# Recognition of a Chitinophagaceae thioredoxin-like protein by an antibody Fv

The target is a thiol-disulfide isomerase or thioredoxin from Chitinophagaceae, and the binder is an antibody Fv with heavy (HC) and light (LC) chains. All structures and outcomes here are model predictions, untested by experiment.

Target: MPVIKRVFLFAAATFFAHTSQAQSEISRDGEGQKVIKGFLTRDQLASDTAFKWFSANQKDYKPYAPALQSLTAQKDSVQFLVFAGTWCHDTQFILPKFYALASAAGIPDARISTVGVDVAKKSQHNLTEVFRVENVPTIIVLKNGKEAGRVVEYGKSGMFEKDLGEIVKGK

Starting Fv: VH: DVQLVESGGGLVQPGGSLRLSCTVSGISVSDYVFTWVRQAPGKGLEYIGYIRSDGDIYYADSVKGRFTISKDTSKNTVYLQMNSLRAEDTAVYYCARQWGTGGPVSLWGQGTLVTVSS VL: DIQMTQSPSTLSASVGDRVTITCQSSQNIYYVPYPSWYQQKPGKAPKLLIYWGSSLQSGVPSRFSGSGSGTEFTLTISSLQPDDFATYYCAGRLYGGGGTFGQGTKLEIK

Co-folded model of the target and the binder:
Amino acid sequence: MPVIKRVFLFAAATFFAHTSQAQSEISRDGEGQKVIKGFLTRDQLASDTAFKWFSANQKDYKPYAPALQSLTAQKDSVQFLVFAGTWCHDTQFILPKFYALASAAGIPDARISTVGVDVAKKSQHNLTEVFRVENVPTIIVLKNGKEAGRVVEYGKSGMFEKDLGEIVKGK
Amino acid sequence: DVQLVESGGGLVQPGGSLRLSCTVSGISVSDYVFTWVRQAPGKGLEYIGYIRSDGDIYYADSVKGRFTISKDTSKNTVYLQMNSLRAEDTAVYYCARQWGTGGPVSLWGQGTLVTVSS
Amino acid sequence: DIQMTQSPSTLSASVGDRVTITCQSSQNIYYVPYPSWYQQKPGKAPKLLIYWGSSLQSGVPSRFSGSGSGTEFTLTISSLQPDDFATYYCAGRLYGGGGTFGQGTKLEIK
Repeated sequence: MPVIKRVFLFAAATFFAHTSQAQSEISRDGEGQKVIKGFLTRDQLASDTAFKWFSANQKDYKPYAPALQSLTAQKDSVQFLVFAGTWCHDTQFILPKFYALASAAGIPDARISTVGVDVAKKSQHNLTEVFRVENVPTIIVLKNGKEAGRVVEYGKSGMFEKDLGEIVKGK
Repeated sequence: DVQLVESGGGLVQPGGSLRLSCTVSGISVSDYVFTWVRQAPGKGLEYIGYIRSDGDIYYADSVKGRFTISKDTSKNTVYLQMNSLRAEDTAVYYCARQWGTGGPVSLWGQGTLVTVSS
Repeated sequence: DIQMTQSPSTLSASVGDRVTITCQSSQNIYYVPYPSWYQQKPGKAPKLLIYWGSSLQSGVPSRFSGSGSGTEFTLTISSLQPDDFATYYCAGRLYGGGGTFGQGTKLEIK
């Protein structure tokens, strides 16, 4: 395994049993939106000045109560795999609210994996192909390592929280 | 710069057909959502339908079964095939860039006039 | 589909006035993107002003603002300018489908 990037960028000796770290790819779409292809964290989304939409779209958000109840009841048994495009306006609306809903339900960030995709909806490591993701955002609900369901964009009801809550509840 | 240019409008008889083209520059039609919106003379705006990056299509009930949206990625062009045209289809037809599925229509072409008249 | 009903259909106002245009949805629209607002001048394509109910599109003057929730949404122009005389449309996204436009509001100089 190549380890070329770890040694010469960091002088800190304690990392030096390390494998190479995957790094996100940064680009711009044709309309100037910042594109991150790679794993994303809440802190990264909240702190990047290119992503002011993250905090703005959580402002005054009140989680949908039935979904909050379902997520709270299942908080120890669910994980989420999220495919997102930072350039995608549906992602910019949904993803901040999803994180706020999960936080209100007491679901730690460790149970949420968010994968940024490019404008062609391709991820690093072909994860979009493995999980058959063609649209973003897509929120895949996992229980006991198995997919319990997914919400594609706004979901079948048009209300992503409603669809998400039903999947988490078991319907 | 992103530009959308409609063409193919004109005069057509009731029951006739017409194909509109929307030539896109600056972005790929394979990556984004494109929509058609029409406006009858002196009237408001009406959604016709959209085509998603994955090829999925939505049609408004008023045109479903008569109109077909398609795209040609090699020509970077979106099409509106209009069949069984009626007088009430007379309108300026706009091609537009839509923000995602169900988002605002952020960038509009100049429009092309379709007149359905005997 | 959700219907969007605008009022008034015509509004007369003077330069410097504060004006408000109302758009009402036939159903409560919680937890979906709030309506967008468009300006259209004769012979021209519409121009996006406001999206997600209250977000200002790039290049749009700050005298334009949007607000509302539930079934009632408003576009406000805080100090009307000569360039603002136009027809205004709201548009809403509906469950599972495309969107609908309101009927429009023609803003005329008094």

The site on the target spans Trp87 to Phe93 and neighbouring loops, mixing aromatic surfaces with charged residues such as Glu31, Asp90, Lys121, Glu153 and Glu161. Numbering is sequential along each chain. Each mutant is built on and compared with the baseline, the best design so far.

## HC Gly26→Gln / HC Gly100→Lys / LC Tyr30→Trp

This mutant ranks far worse, and no reliable pose emerges. In the baseline, the glycines only graze target Gly30 and Asp90, and LC Tyr30 has no lasting contact. Larger side chains may crowd the site or strain the loops.

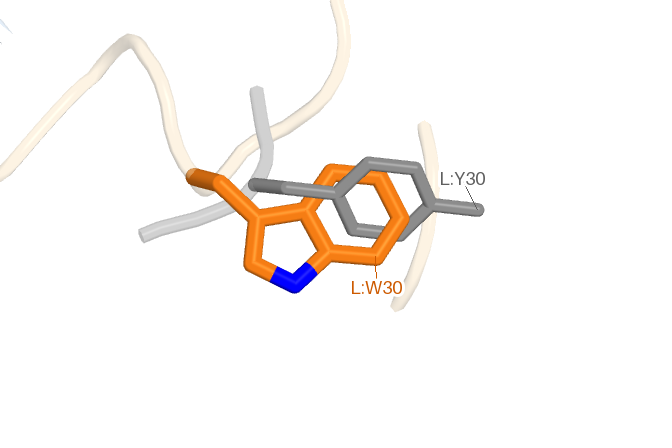
LC Tyr30→Trp on the baseline pose, old side chain gray and new orange, with no target residue (blue in other close-ups) near enough to draw. These views use one predicted model apiece and draw its polar contacts as dashes; the text follows the consensus of the predictions, so the two can differ.

## HC Arg52→Thr / HC Asp54→Gln / LC Trp52→Ile

Predicted affinity decreases sharply, leaving the binding mode uncertain. In the baseline, both HC residues hydrogen-bond to target Asn135, HC Arg52 pairs with Glu153, and LC Trp52 rests against Asn57, His89, Gln92 and Phe93. Giving up both a charge pair and a broad ring plausibly costs too much.

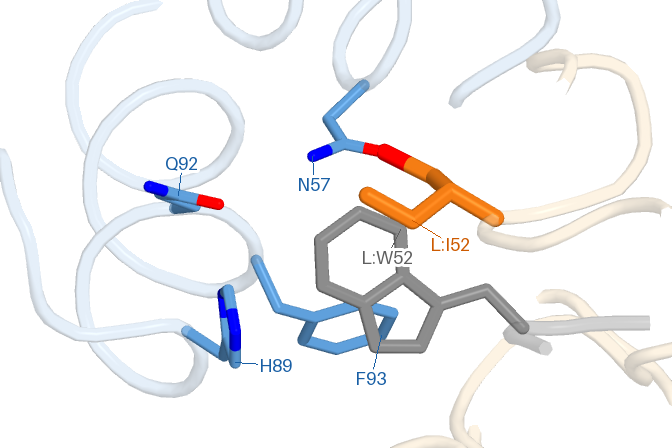
LC Trp52→Ile with target Asn57, His89, Gln92 and Phe93.

## HC Ile27→Thr / HC Tyr32→Lys / LC Trp52→Gln

These substitutions are predicted to destabilize the complex. The HC positions lose their contacts with target Gly30 and Asp29, and LC Gln52 merely brushes the patch that tryptophan covers. Flexible polar side chains seem poor replacements for these packing surfaces.

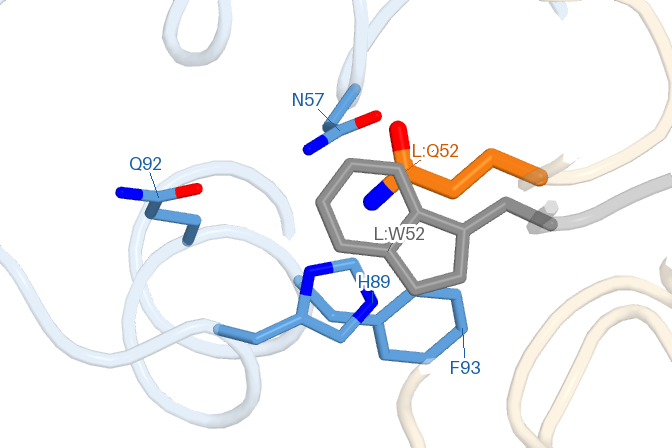
LC Trp52→Gln with target Asn57, His89, Gln92 and Phe93.

## HC Ser53→Asp / LC Arg93→Gly / LC Tyr95→Thr

The mutant ranks much worse and cannot be placed with confidence. Aspartate might complement target Lys121, the hydrogen-bond partner of HC Ser53. However, the LC substitutions remove side chains that lie against target Tyr154 and Ser157 to Met159, which may outweigh any benefit.

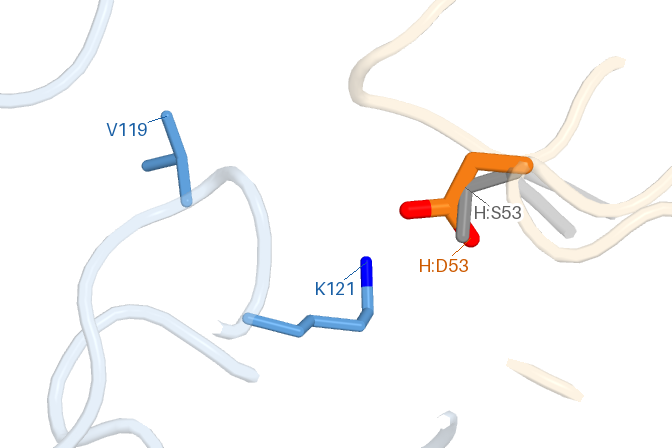
HC Ser53→Asp on the baseline pose, with target Val119 and Lys121.

## HC Gly100→Ser

Predicted affinity decreases. Serine adds packing and a hydrogen bond to target Asp90, but the first HC loop loses its Gly30 contact and its hydrogen bonds to Asp29 and Lys121. The local gain appears to be paid for elsewhere.

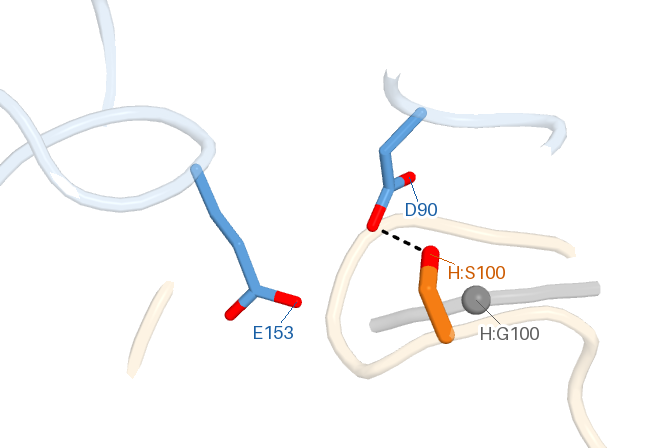
HC Gly100→Ser with target Asp90 and Glu153.

## HC Asp54→Gly / HC Trp99→Arg / LC Tyr31→Arg

Predicted affinity increases, and all three substitutions enter the baseline. HC Gly54 gives up a hydrogen bond to target Asn135 but removes a negative charge near Glu134. HC Arg99 keeps tryptophan's His89 contact and adds salt bridges to Asp29 and Glu31.

LC Arg31 preserves tyrosine's contacts with target Tyr64, Met159 and the Lys62 backbone, while forming a salt bridge to Glu161. Each change suits an acidic surface, though this mutant cannot separate their contributions.

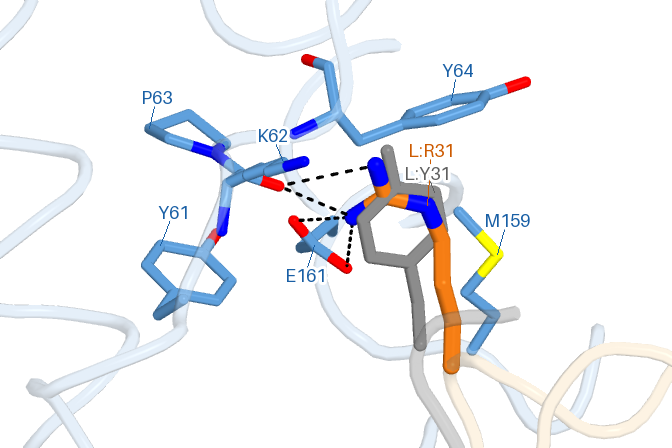
LC Tyr31→Arg with target Tyr61 to Tyr64, Met159 and Glu161.

## HC Asp31→Ile / HC Gly100→His / LC Tyr51→His

The complex is predicted to be strongly destabilized. HC His100 hydrogen-bonds to target His89 and Asp90, and LC His51 trades packing on His89 for a hydrogen bond. Meanwhile, HC position 31 loses Val119, and HC Tyr32 loses Trp87 and Val119. The new polar contacts apparently fail to compensate.

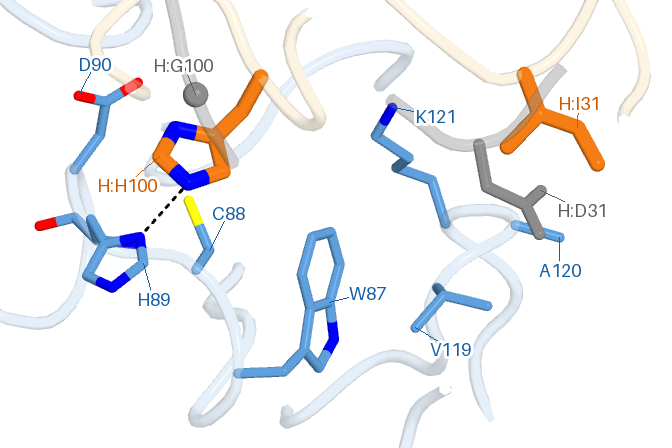
HC Gly100→His and HC Asp31→Ile with target Trp87 to Asp90 and Val119 to Lys121.

## HC Asp31→Gln / HC Ser53→Glu / LC Trp52→Thr

This combination ranks far worse. HC Glu53 forms a salt bridge with target Lys121, but the pose shifts and HC Gln31 loses hold of Val119 and Lys121. LC Thr52 scarcely reaches Asn57 and His89, probably being too small to fill tryptophan's place.

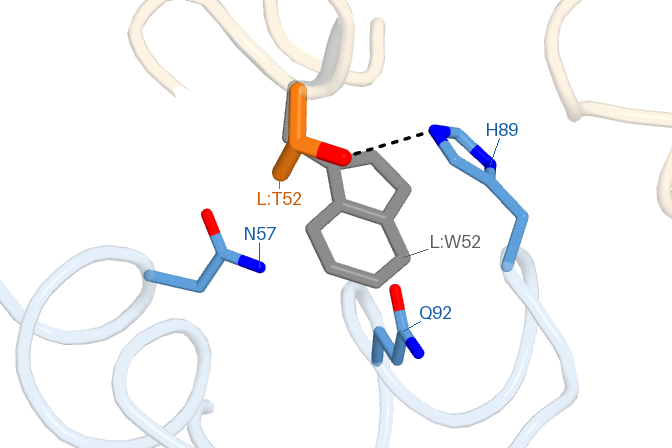
LC Trp52→Thr, with the baseline binder laid onto the new pose, beside target Asn57, His89 and Gln92.

## HC Arg99→Trp

Predicted affinity is essentially unchanged, and arginine stays. Tryptophan still packs against target His89, while the salt bridges to Asp29 and Glu31 disappear. This suggests that the earlier gain owes more to HC Gly54, LC Arg31 or both.

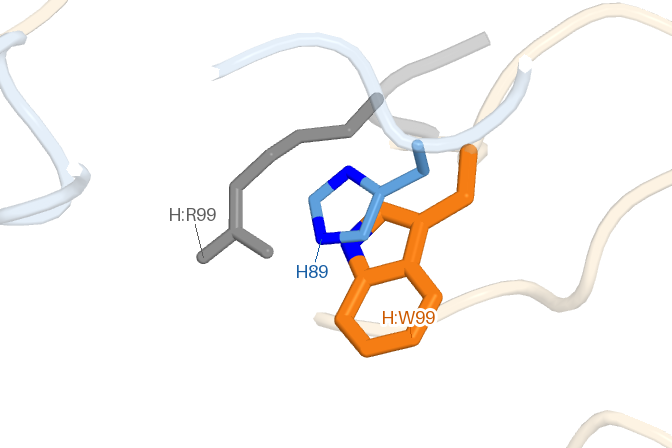
HC Arg99→Trp, with the baseline binder laid onto the new pose, beside target His89.

## HC Gln98→Lys

The mutant ranks better and becomes the baseline. Neither residue touches the target steadily, so direct contacts do not explain the gain. Elsewhere, LC Tyr30 and LC Arg31 gain packing on target Met159 and Glu161. An effect on loop shape or long-range electrostatics is possible.

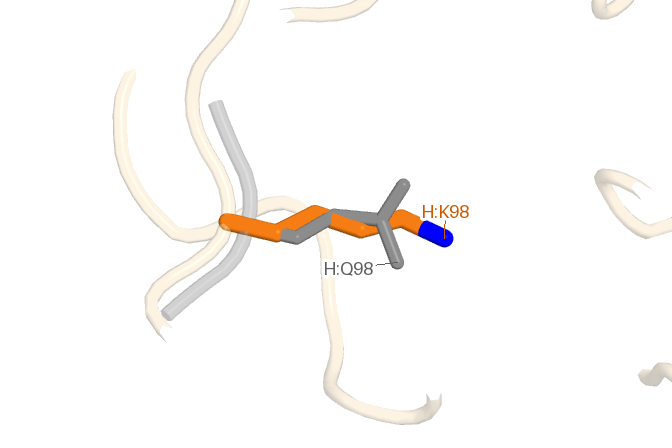
HC Gln98→Lys, with no target residue near enough to draw.

## HC Thr101→Ser

The ranking holds about level, and threonine is retained. Both residues hydrogen-bond to target Glu153 and, through their backbone, to Asp90. Threonine's methyl group seems to add little.

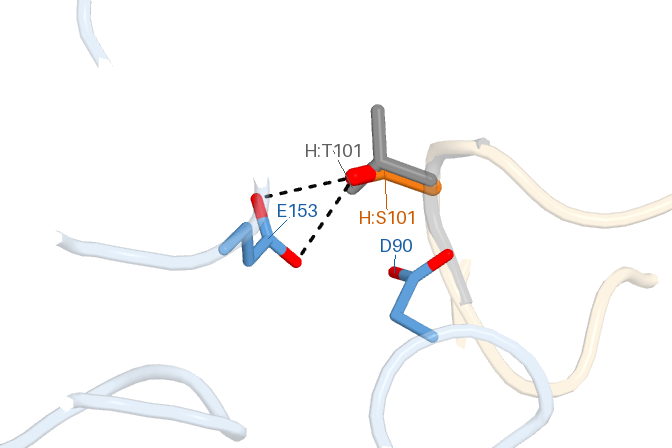
HC Thr101→Ser with target Asp90 and Glu153.

## HC Gly103→Asp / LC Tyr51→Ala / LC Trp52→Phe

A large decrease in affinity is predicted. HC Asp103 replaces a backbone hydrogen bond to target Asp90 with a nearby like charge. LC Ala51 loses His89, and LC Phe52 keeps only His89 among tryptophan's partners. Repulsion and reduced packing may both contribute.

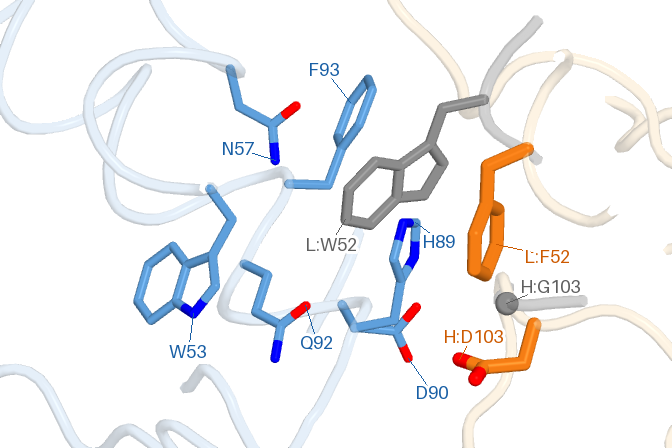
LC Trp52→Phe and HC Gly103→Asp with target Trp53, Asn57, His89, Asp90, Gln92 and Phe93.

## HC Ser53→His / HC Arg99→His / HC Gly102→Lys

This mutant ranks far worse, with no trustworthy pose. In the baseline, these positions engage target Lys121, Gln33 and His89, and Asp90, respectively. Lysine may distort the HC Gly102 backbone that bonds to Asp90, but either histidine could also be responsible.

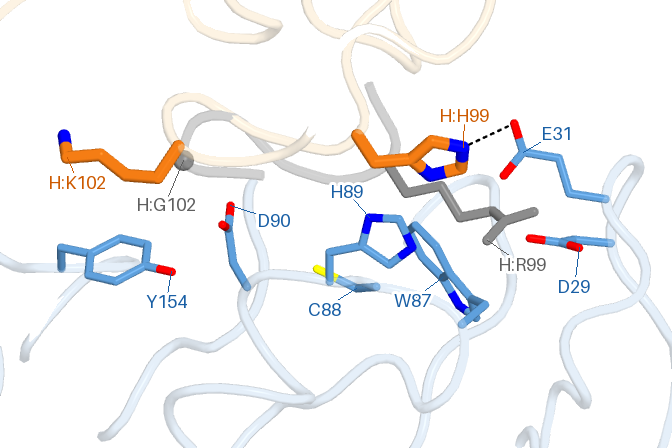
HC Arg99→His and HC Gly102→Lys with target Asp29, Glu31, Trp87 to Asp90 and Tyr154.

## HC Gly100→Ser / HC Thr101→Ile / LC Tyr34→Lys

Together these are predicted to stabilize the complex, and all are kept. HC Ser100 hydrogen-bonds to the target Asp90 side chain and the His89 and Asp90 backbone. HC Ile101 loses the Glu153 hydrogen bond but keeps its backbone bond to Asp90. LC position 34 has no steady contact before or after.

Serine alone ranks worse on the starting design, so either its value depends on context or its companions supply the gain.

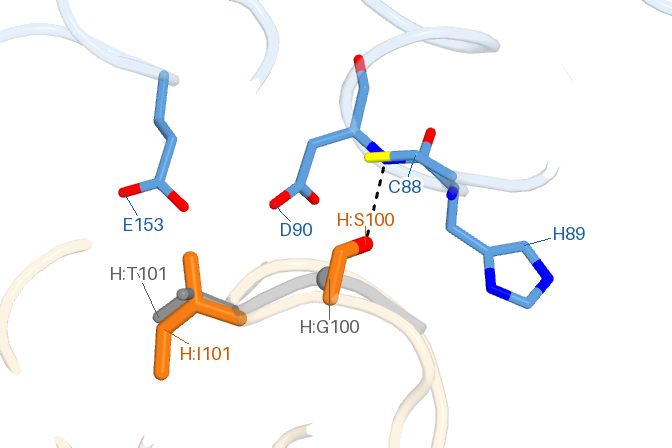
HC Gly100→Ser and HC Thr101→Ile with target Cys88, His89, Asp90 and Glu153.

## What the target asks of a binder

The best design ranks far better than the start and has a confidently predicted interface. It carries HC Asp54→Gly / Gln98→Lys / Trp99→Arg / Gly100→Ser / Thr101→Ile and LC Tyr31→Arg / Tyr34→Lys.

Final Fv: VH: DVQLVESGGGLVQPGGSLRLSCTVSGISVSDYVFTWVRQAPGKGLEYIGYIRSGGDIYYADSVKGRFTISKDTSKNTVYLQMNSLRAEDTAVYYCARKRSIGGPVSLWGQGTLVTVSS VL: DIQMTQSPSTLSASVGDRVTITCQSSQNIYRVPKPSWYQQKPGKAPKLLIYWGSSLQSGVPSRFSGSGSGTEFTLTISSLQPDDFATYYCAGRLYGGGGTFGQGTKLEIK

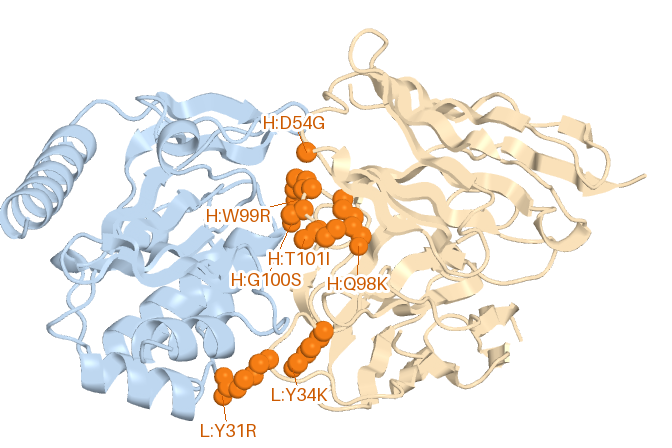
The final complex, target pale blue and binder pale orange, with substituted side chains as orange spheres.

The predictions favor an interface centred on target His89 and Asp90. HC Ser100 and the backbone of HC residues 101 to 103 hydrogen-bond to Asp90, while LC Tyr51, HC Pro104 and a large residue at HC 99, arginine or tryptophan, surround His89. LC Trp52 covers the adjoining patch. Every mutant replacing it ranks worse, although none changes it alone.

Around this centre, the models favor positive charge facing acidic residues: LC Arg31 at Glu161, HC Arg52 at Glu153 and HC Arg97 at Glu31. HC Asp31 and Tyr32 pack on the target's Val119 region, HC Ser53 offers a small hydroxyl to Lys121, and LC Pro33 and Tyr95 lie against Tyr154 and Gly158.

On evidence mostly from combined substitutions, the predictions argue against shrinking the contacting LC aromatics, enlarging HC positions 100, 102 or 103 beyond a small side chain, and placing carboxylates near target Asp90 or Glu134. A new hydrogen bond or salt bridge appears to be a poor trade when it costs established packing.